The starting design was a 124-residue nanobody (VHH) that sat against a helix, a strand and the loop between them on inorganic pyrophosphatase from Thermus thermophilus. All structures and binding effects described here were computed, and none was tested experimentally.

Target sequence: ANLKSLPVGDKAPEVVHMVIEVPRGSGNKYEYDPDLGAIKLDRVLPGAQFYPGDYGFIPSTLAEDGDPLDGLVLSTYPLLPGVVVEVRVVGLLLMEDEKGGDAKVIGVVAEDQRLDHIQDIGDVPEGVKQEIQHFFETYKALEAKKGKWVKVTGWRDRKAALEEVRACIARYKG

Starting binder: QVQLQESGGGLVQAGGSLRLSCTTSGRTSSIRFLSWFRQAPGEEREFVGAILVSSGNTYYADSVKGRFTISRDNAKNTFYLQMNSLKTEDTAVYYCAALAPEKGEYGFKSDIYWGQGTQVTVSS

Predicted starting complex, target first:
């Protein structure tokens, strides 16, 4: 089965399915390989760099770069690679890299009452946002052969995130 | 903001050495990466090397590994590019660039700050 074509969820765009590739705290970068039909170890991150949240993609979406829309999930406990989780969308992280602009959905585990107080990006603690930004700006830049910076160009609120999710759902349907 | 000024460029014979400096000013404590790039006439800007400020780890393009070394002097707010065993193909304008965050609406955004460049010419 192709994990990229799983349903986006009946409550999209507010709550979406997300296929988890990388658990929070992981120094391993796991990635779904559709040719293998499995989650594969892509590489081990250099240094003491650990994913600041559970990371994966939203199925049945198509970002402008031709891949599914990525997401980072705040969770009480790390999630296992390959699980599908319902994610409440709360914000959007905008970046630029060597391929151009990129967006990542920021969300929380929908089925976790401990996270009910997070409803929009302003509810995410500043220290958490800084940790996320530091991670994304450093983990790829250490691969000096690429010769490009990854930079965060902004954080956007829930409204902007929902618009992006809707756009990526529509792009997927053609 | 962050300002960068390169110095130390000049004319040197092949096989020689040169040390470039990148002096930083302004909000220098926020700098997360400092990179060196170079650009020869008619070519795209090429990565030379970088230092991650938090760890001190350095990274180099294959074309300069073993010949170039990046270092830092925290007391002087200065980063260095030591260039040894220079070749004519190392002739270029050398730039330093720094990635540093600044406050945005819902968090921080990052900008890249560039120096004006310094010419290095390696004669045969």
């Amino acid at each position: 089965a192709n994990l990229k074509s799983l349903p986006v969820g009946d409550k999209a765009p507010e709550v979406v399915h997300m296929v988890i590739e990388v658990p929070r705290g992981s120094g391993n970068k796991y990635e779904y390989d559709p040719d293998l039909g499995a989650i594969k170890l892509d590489r081990v991150l250099p240094g003491a760099q650990f994913y600041p949240g559970d990371y994966g993609f939203i199925p049945s979406t198509l970002a402008e770069d031709g891949d599914p829309l990525d997401g980072l999930v705040l969770s009480t406990y790390p999630l296992l690679p390959g699980v599908v989780v319902e994610v409440r969308v709360v914000g959007l992280l905008l970046m630029e890299d060597e391929k151009g602009g990129d967006a990542k959905v920021i969300g929380v585990v929908a089925e976790d009452q401990r996270l009910d107080h997070i409803q929009d990006i302003g509810d995410v603690p500043e220290g958490v946002k800084q940790e996320i930004q530091h991670f994304f700006e450093t983990y790829k830049a250490l691969e000096a052969k690429k010769g490009k910076w990854v930079k965060v160009t902004g954080w956007r609120d829930r409204k902007a995130a929902l618009e992006e999710v809707r756009a990526c759902i529509a792009r997927y349907k053609g | 903001q962050v300002q960068l000024q390169e110095s130390g460029g000049g004319l040197v014979q092949a096989g020689g050495s040169l040390r470039l400096s990148c002096t930083t000013s302004g909000r220098t404590s926020s700098i997360r990466f400092l990179s060196w790039f170079r650009q020869a006439p008619g070519e795209e800007r090429e990565f030379v090397g970088a230092i991650l400020v938090s760890s001190g780890n350095t990274y180099y393009a294959d074309s300069v590994k073993g010949r170039f070394t990046i270092s830092r002097d925290n007391a002087k707010n200065t980063f260095y590019l030591q260039m040894n065993s220079l070749k004519t193909e190392d002739t270029a304008v050398y730039y330093c660039a720094a990635l540093a965050p600044e406050k945005g609406e819902y968090g921080f955004k990052s900008d890249i700050y560039w120096g004006q460049g310094t010419q290095v010419t390696v004669s045969s």

Residues are numbered sequentially along each chain, not by an antibody scheme. The binder's CDR3 supplied most of the interface: Tyr106 and Phe108 lay near target Trp155, Ser110 paired its backbone with target Val152, and Leu99 and Ile112 met target Trp149. Binder Phe33 and Ser35, in CDR1, also touched Trp149, while framework residues Phe37 and Phe47 rested on the target loop.

The first trial, Y106D, was predicted to be highly detrimental to binding. Binder Tyr106 had packed against target Ile121, Trp155, Arg156 and Asp157, with a backbone hydrogen bond to Lys129. The variant had no reliable pose. Aspartate removed a broad ring and would have put negative charge near target Asp157, either of which could have hurt.

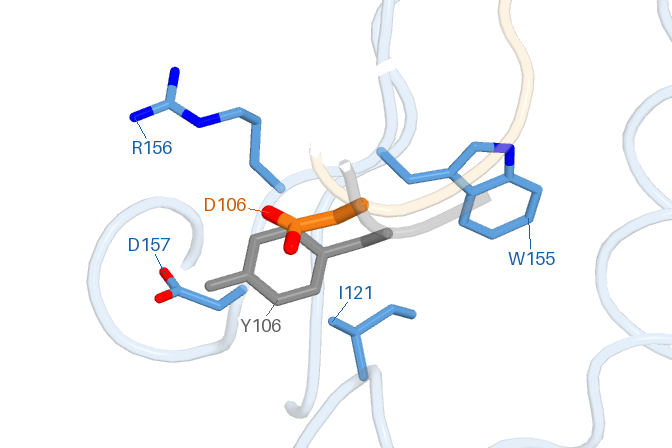
Y106D is shown with the old side chain in gray, the new one in orange, and target Ile121, Trp155, Arg156 and Asp157 in blue. These views use one predicted model apiece and draw its polar contacts as dashes; the text counts only contacts that most of the models share.

The R32D, Y106W and G107W variant was modeled as a far weaker binder than the starting design and could not be placed with confidence. Binder Arg32, in CDR1, had formed a salt bridge with target Glu137, and binder Gly107 had grazed target Glu126 and Trp155. Charge reversal and crowding by adjacent tryptophans were both plausible causes.

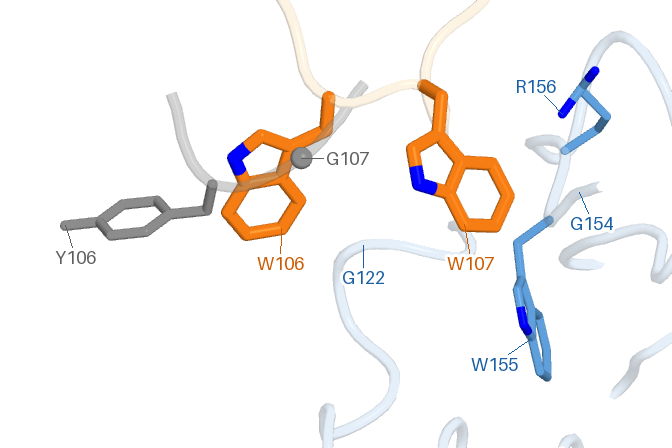
Y106W and G107W are shown near target Gly122, Gly154, Trp155 and Arg156, with the old binder overlaid on the new pose.

For L52V, the computed effect on binding was slightly favorable. In CDR2, leucine had only brushed target Thr138, whereas valine packed against it. The shorter, beta-branched side chain may have fitted more neatly against the helix. This substitution was carried forward in the best design so far.

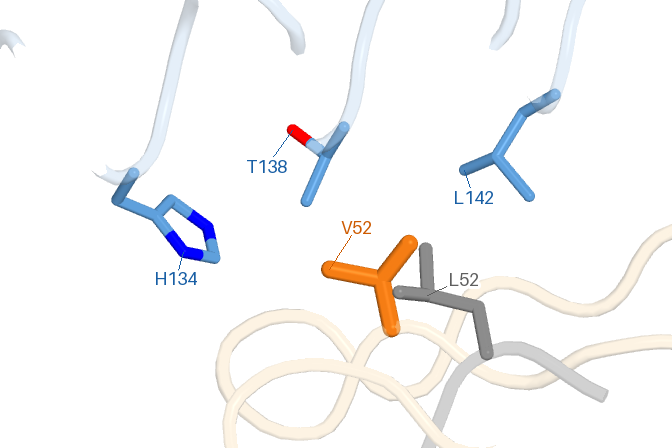
L52V is shown beside target His134, Thr138 and Leu142.

With V52R, Y106R and I112M, the binder was expected to bind much less tightly than the best design so far. No dependable pose emerged. The substitutions altered the packing on target Thr138, the patch around Trp155, and the contact with Trp149 and Lys151 all at once, so no single one could be blamed.

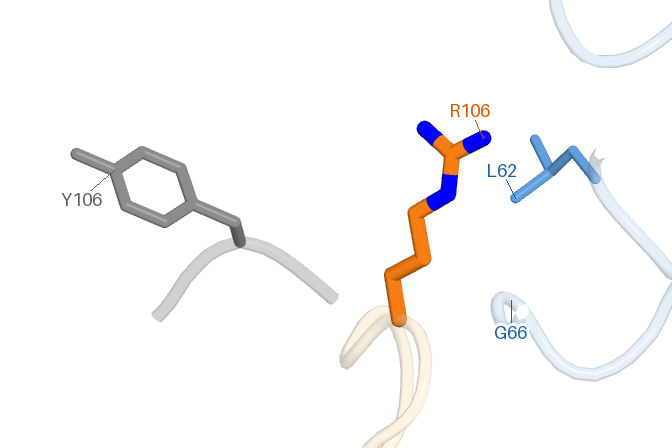
Y106R is shown near target Leu62 and Gly66, with the old binder overlaid on the new pose.

After F33M, S54R and N57S, predicted affinity was greatly diminished, and the binder's placement was uncertain. Binder Phe33 had leaned on target Trp149. In CDR2, Ser54 had hydrogen-bonded to target His134, and Asn57 had skimmed target Gly47 and Ala48. Losing the ring or replacing the small serine with arginine could each have disturbed the fit.

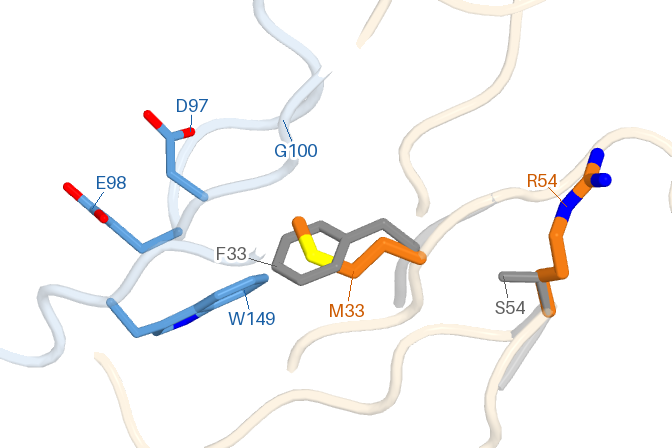
F33M and S54R are shown near target Asp97, Glu98, Gly100 and Trp149, with the old binder overlaid on the new pose.

Introducing F33M and N57T sharply lowered modeled affinity and left no convincing pose. Binder Asn57 had made only glancing contact, so suspicion fell on F33M, shared with the preceding trial. Flexible methionine may have been a poor replacement for a flat ring against target Trp149, although it was never tried alone.

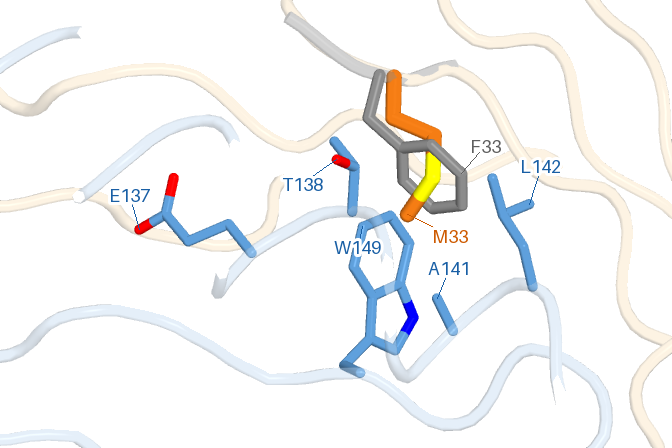
F33M is shown among target Glu137, Thr138, Ala141, Leu142 and Trp149.

On its own, Y106R was predicted to be severely detrimental. In the best design so far, binder Tyr106 both packed on the target's Trp155 patch and hydrogen-bonded to its Asp157. Arginine might have paired with that aspartate, yet it gave no trustworthy pose. Since either charge fared badly here, the site appeared to need tyrosine's neutral aromatic shape.

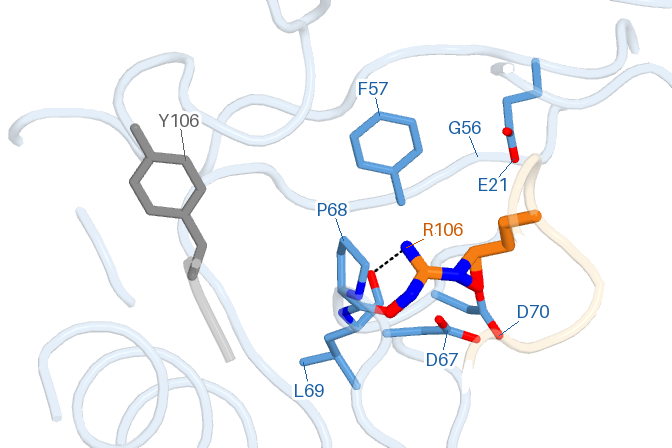
Y106R is shown near target Glu21, Phe57, Asp67 and Asp70, with the old binder overlaid on the new pose.

The F108Y variant was computed to be a weaker binder than the best design so far. Tyrosine kept the packing on target Glu126 and the backbone hydrogen bond to Trp155, and added one to Gln133, but no longer packed on Gln130. Elsewhere, binder Arg32 gained a salt bridge to target Glu137, while binder Val52, Ala97 and Leu99 lost their packing on target Thr138, Trp149 and Glu137, respectively. Accommodating the hydroxyl may have shifted the whole binder.

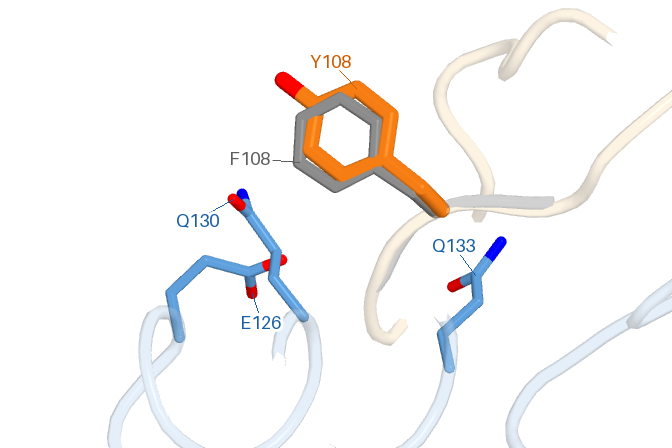
F108Y is shown beside target Glu126, Gln130 and Gln133.

For I112S, the modeled effect was strongly unfavorable, with no well-defined binding position. Binder Ile112 had rested against target Trp149 and Lys151. An indole ring and the hydrocarbon stem of a lysine suit a nonpolar partner, and serine was probably too small and polar to cover them.

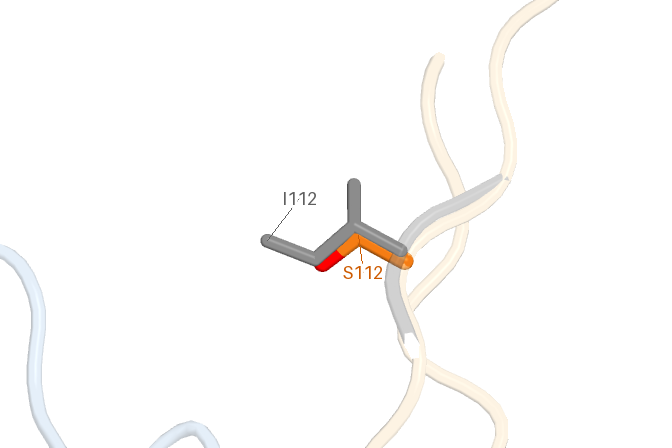
I112S is shown with the old binder overlaid on the new pose and no target residue near enough to draw.

With S35A, N57V and L99Q, the binder was predicted to bind less tightly, and its pose was uncertain. Binder Ser35 had touched target Trp149, binder Leu99 had packed against target Glu137, Trp149 and Lys151, and binder Asn57 had been peripheral. A polar glutamine in the cluster around Trp149 was a plausible cause, but the trial did not isolate it.

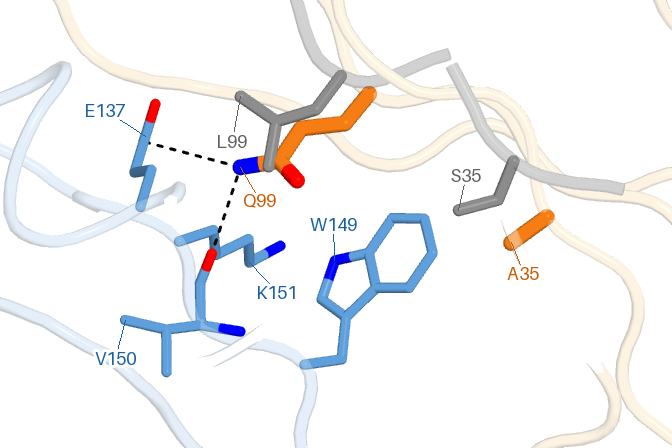
L99Q and S35A are shown with target Glu137, Trp149, Val150 and Lys151.

After Y106E and F108T, computed affinity fell far below that of the best design so far, and no credible pose remained. These substitutions removed the CDR3 rings that had covered the target's Trp155 patch and its Glu126 and Gln130. The result was consistent with the earlier losses on putting a charge at binder position 106.

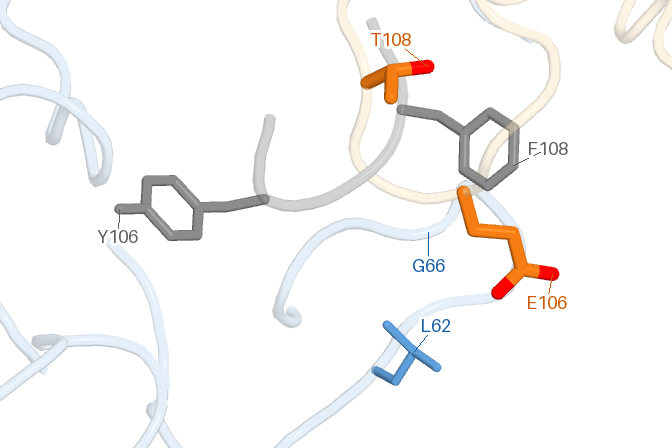
Y106E and F108T are shown near target Leu62 and Gly66, with the old binder overlaid on the new pose.

Introducing F33W and S110M greatly reduced expected affinity and left the placement unresolved. Binder Ser110 had hydrogen-bonded to target Gln133 and Glu137 while pairing with the backbone of Val152. Methionine lacked the hydroxyl and may have pushed the backbones apart, while the larger ring at binder position 33 may have crowded target Trp149.

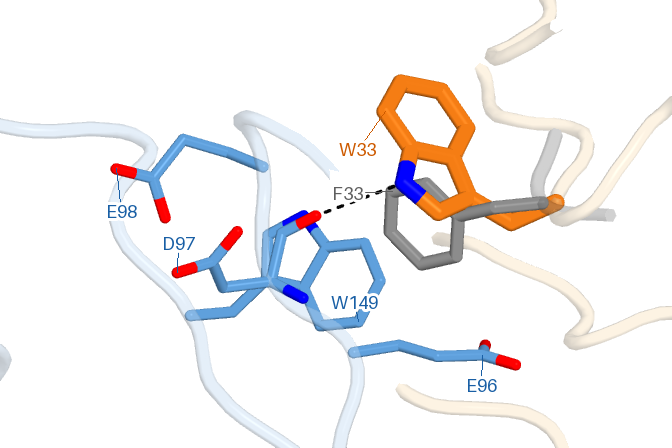
F33W is shown near target Glu96, Asp97, Glu98 and Trp149, with the old binder overlaid on the new pose.

The substitution F108W was modeled as very detrimental to binding. Binder Phe108 had fitted against target Glu126 and Gln130, but the tryptophan variant found no reliable pose. Aromatic character alone was evidently insufficient, and the fused rings may have been too large for the space beside the helix.

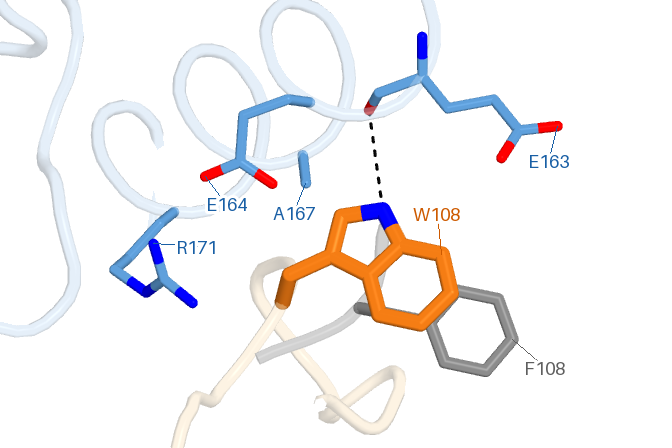
F108W is shown near target Glu163, Glu164, Ala167 and Arg171, with the old binder overlaid on the new pose.

The G104E and F108Y variant was predicted to be a slightly stronger binder than the best design so far, which still carried only L52V. In CDR3, Gly104 had made no steady contact, whereas glutamate lightly touched target Thr153, Gly154 and Arg156. Binder Tyr108 packed on both target Glu126 and Gln130, with a backbone hydrogen bond to Gln133 in place of Trp155. Because F108Y alone had been unfavorable, G104E appeared to make the difference, perhaps through attraction to target Arg156. Both substitutions were kept.

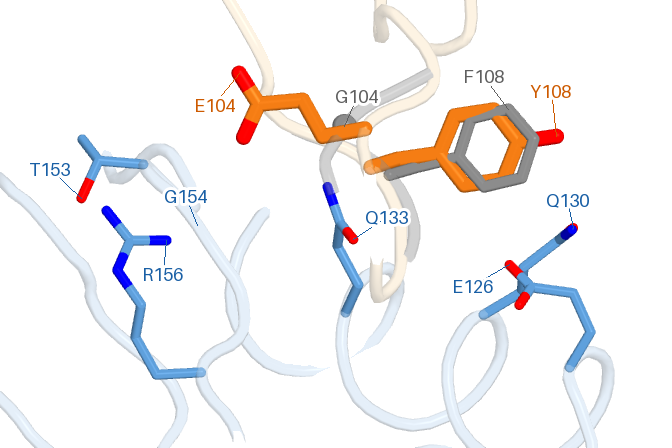
F108Y and G104E are shown with target Glu126, Gln130, Gln133, Thr153, Gly154 and Arg156.

With N57T, P101S and K103P, the binder was expected to bind more tightly than the best design so far. Binder positions 57 and 103 made no steady contact before or after, while Ser101, unlike the proline it replaced, brushed target Gln133 and Glu137. Binder Asp111 gained a salt bridge to target Lys151, and binder Tyr108 lost its packing on target Glu126. Relocating a proline may have reshaped CDR3, but the direct contacts did not explain the gain. All three substitutions were kept.

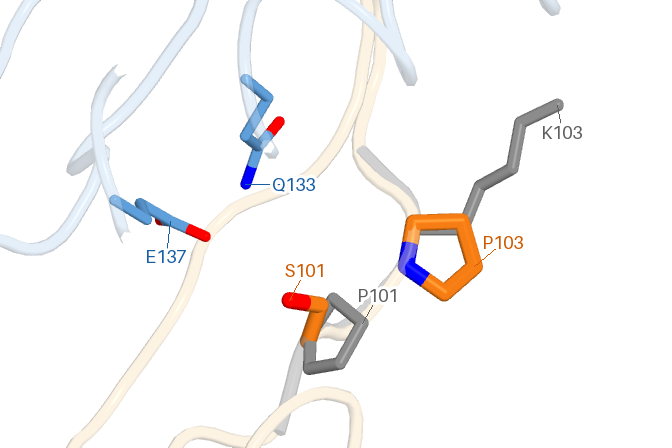
P101S and K103P are shown with target Gln133 and Glu137.

The best design overall combined L52V, N57T, P101S, K103P, G104E and F108Y. Its predicted binding was far better than that of the start, though the modeled interface was only moderately certain. In it, binder Glu104 formed a salt bridge with target Arg156, and binder Val52 lay against target His134.

Final binder: QVQLQESGGGLVQAGGSLRLSCTTSGRTSSIRFLSWFRQAPGEEREFVGAIVVSSGTTYYADSVKGRFTISRDNAKNTFYLQMNSLKTEDTAVYYCAALASEPEEYGYKSDIYWGQGTQVTVSS

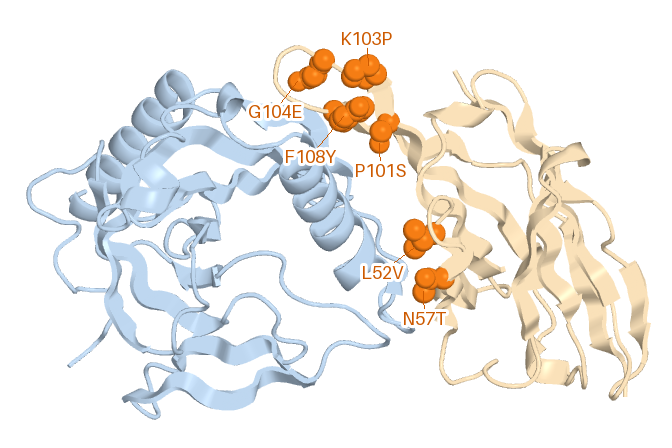
The final complex is shown with the target in pale blue, the binder in pale orange, and side chains that differ from the start as orange spheres.

Against this target, the predictions favored a binder anchored by Tyr106 on the target's Trp155 patch and by nonpolar Ile112 against target Trp149 and Lys151. With less direct evidence, they supported keeping the binder's aromatic Phe33, aliphatic Leu99 and small, hydrogen-bonding Ser110. Binder position 108 suited phenylalanine, or tyrosine when accompanied by Glu104, and compact valine had a slight edge at 52. Acidic binder residues at 104 and 111 complemented target Arg156 and Lys151, while binder Thr57, Ser101 and Pro103 were supported only as a set. The clearest things to avoid were a charge at binder position 106, tryptophan at 108 and a small polar side chain at 112.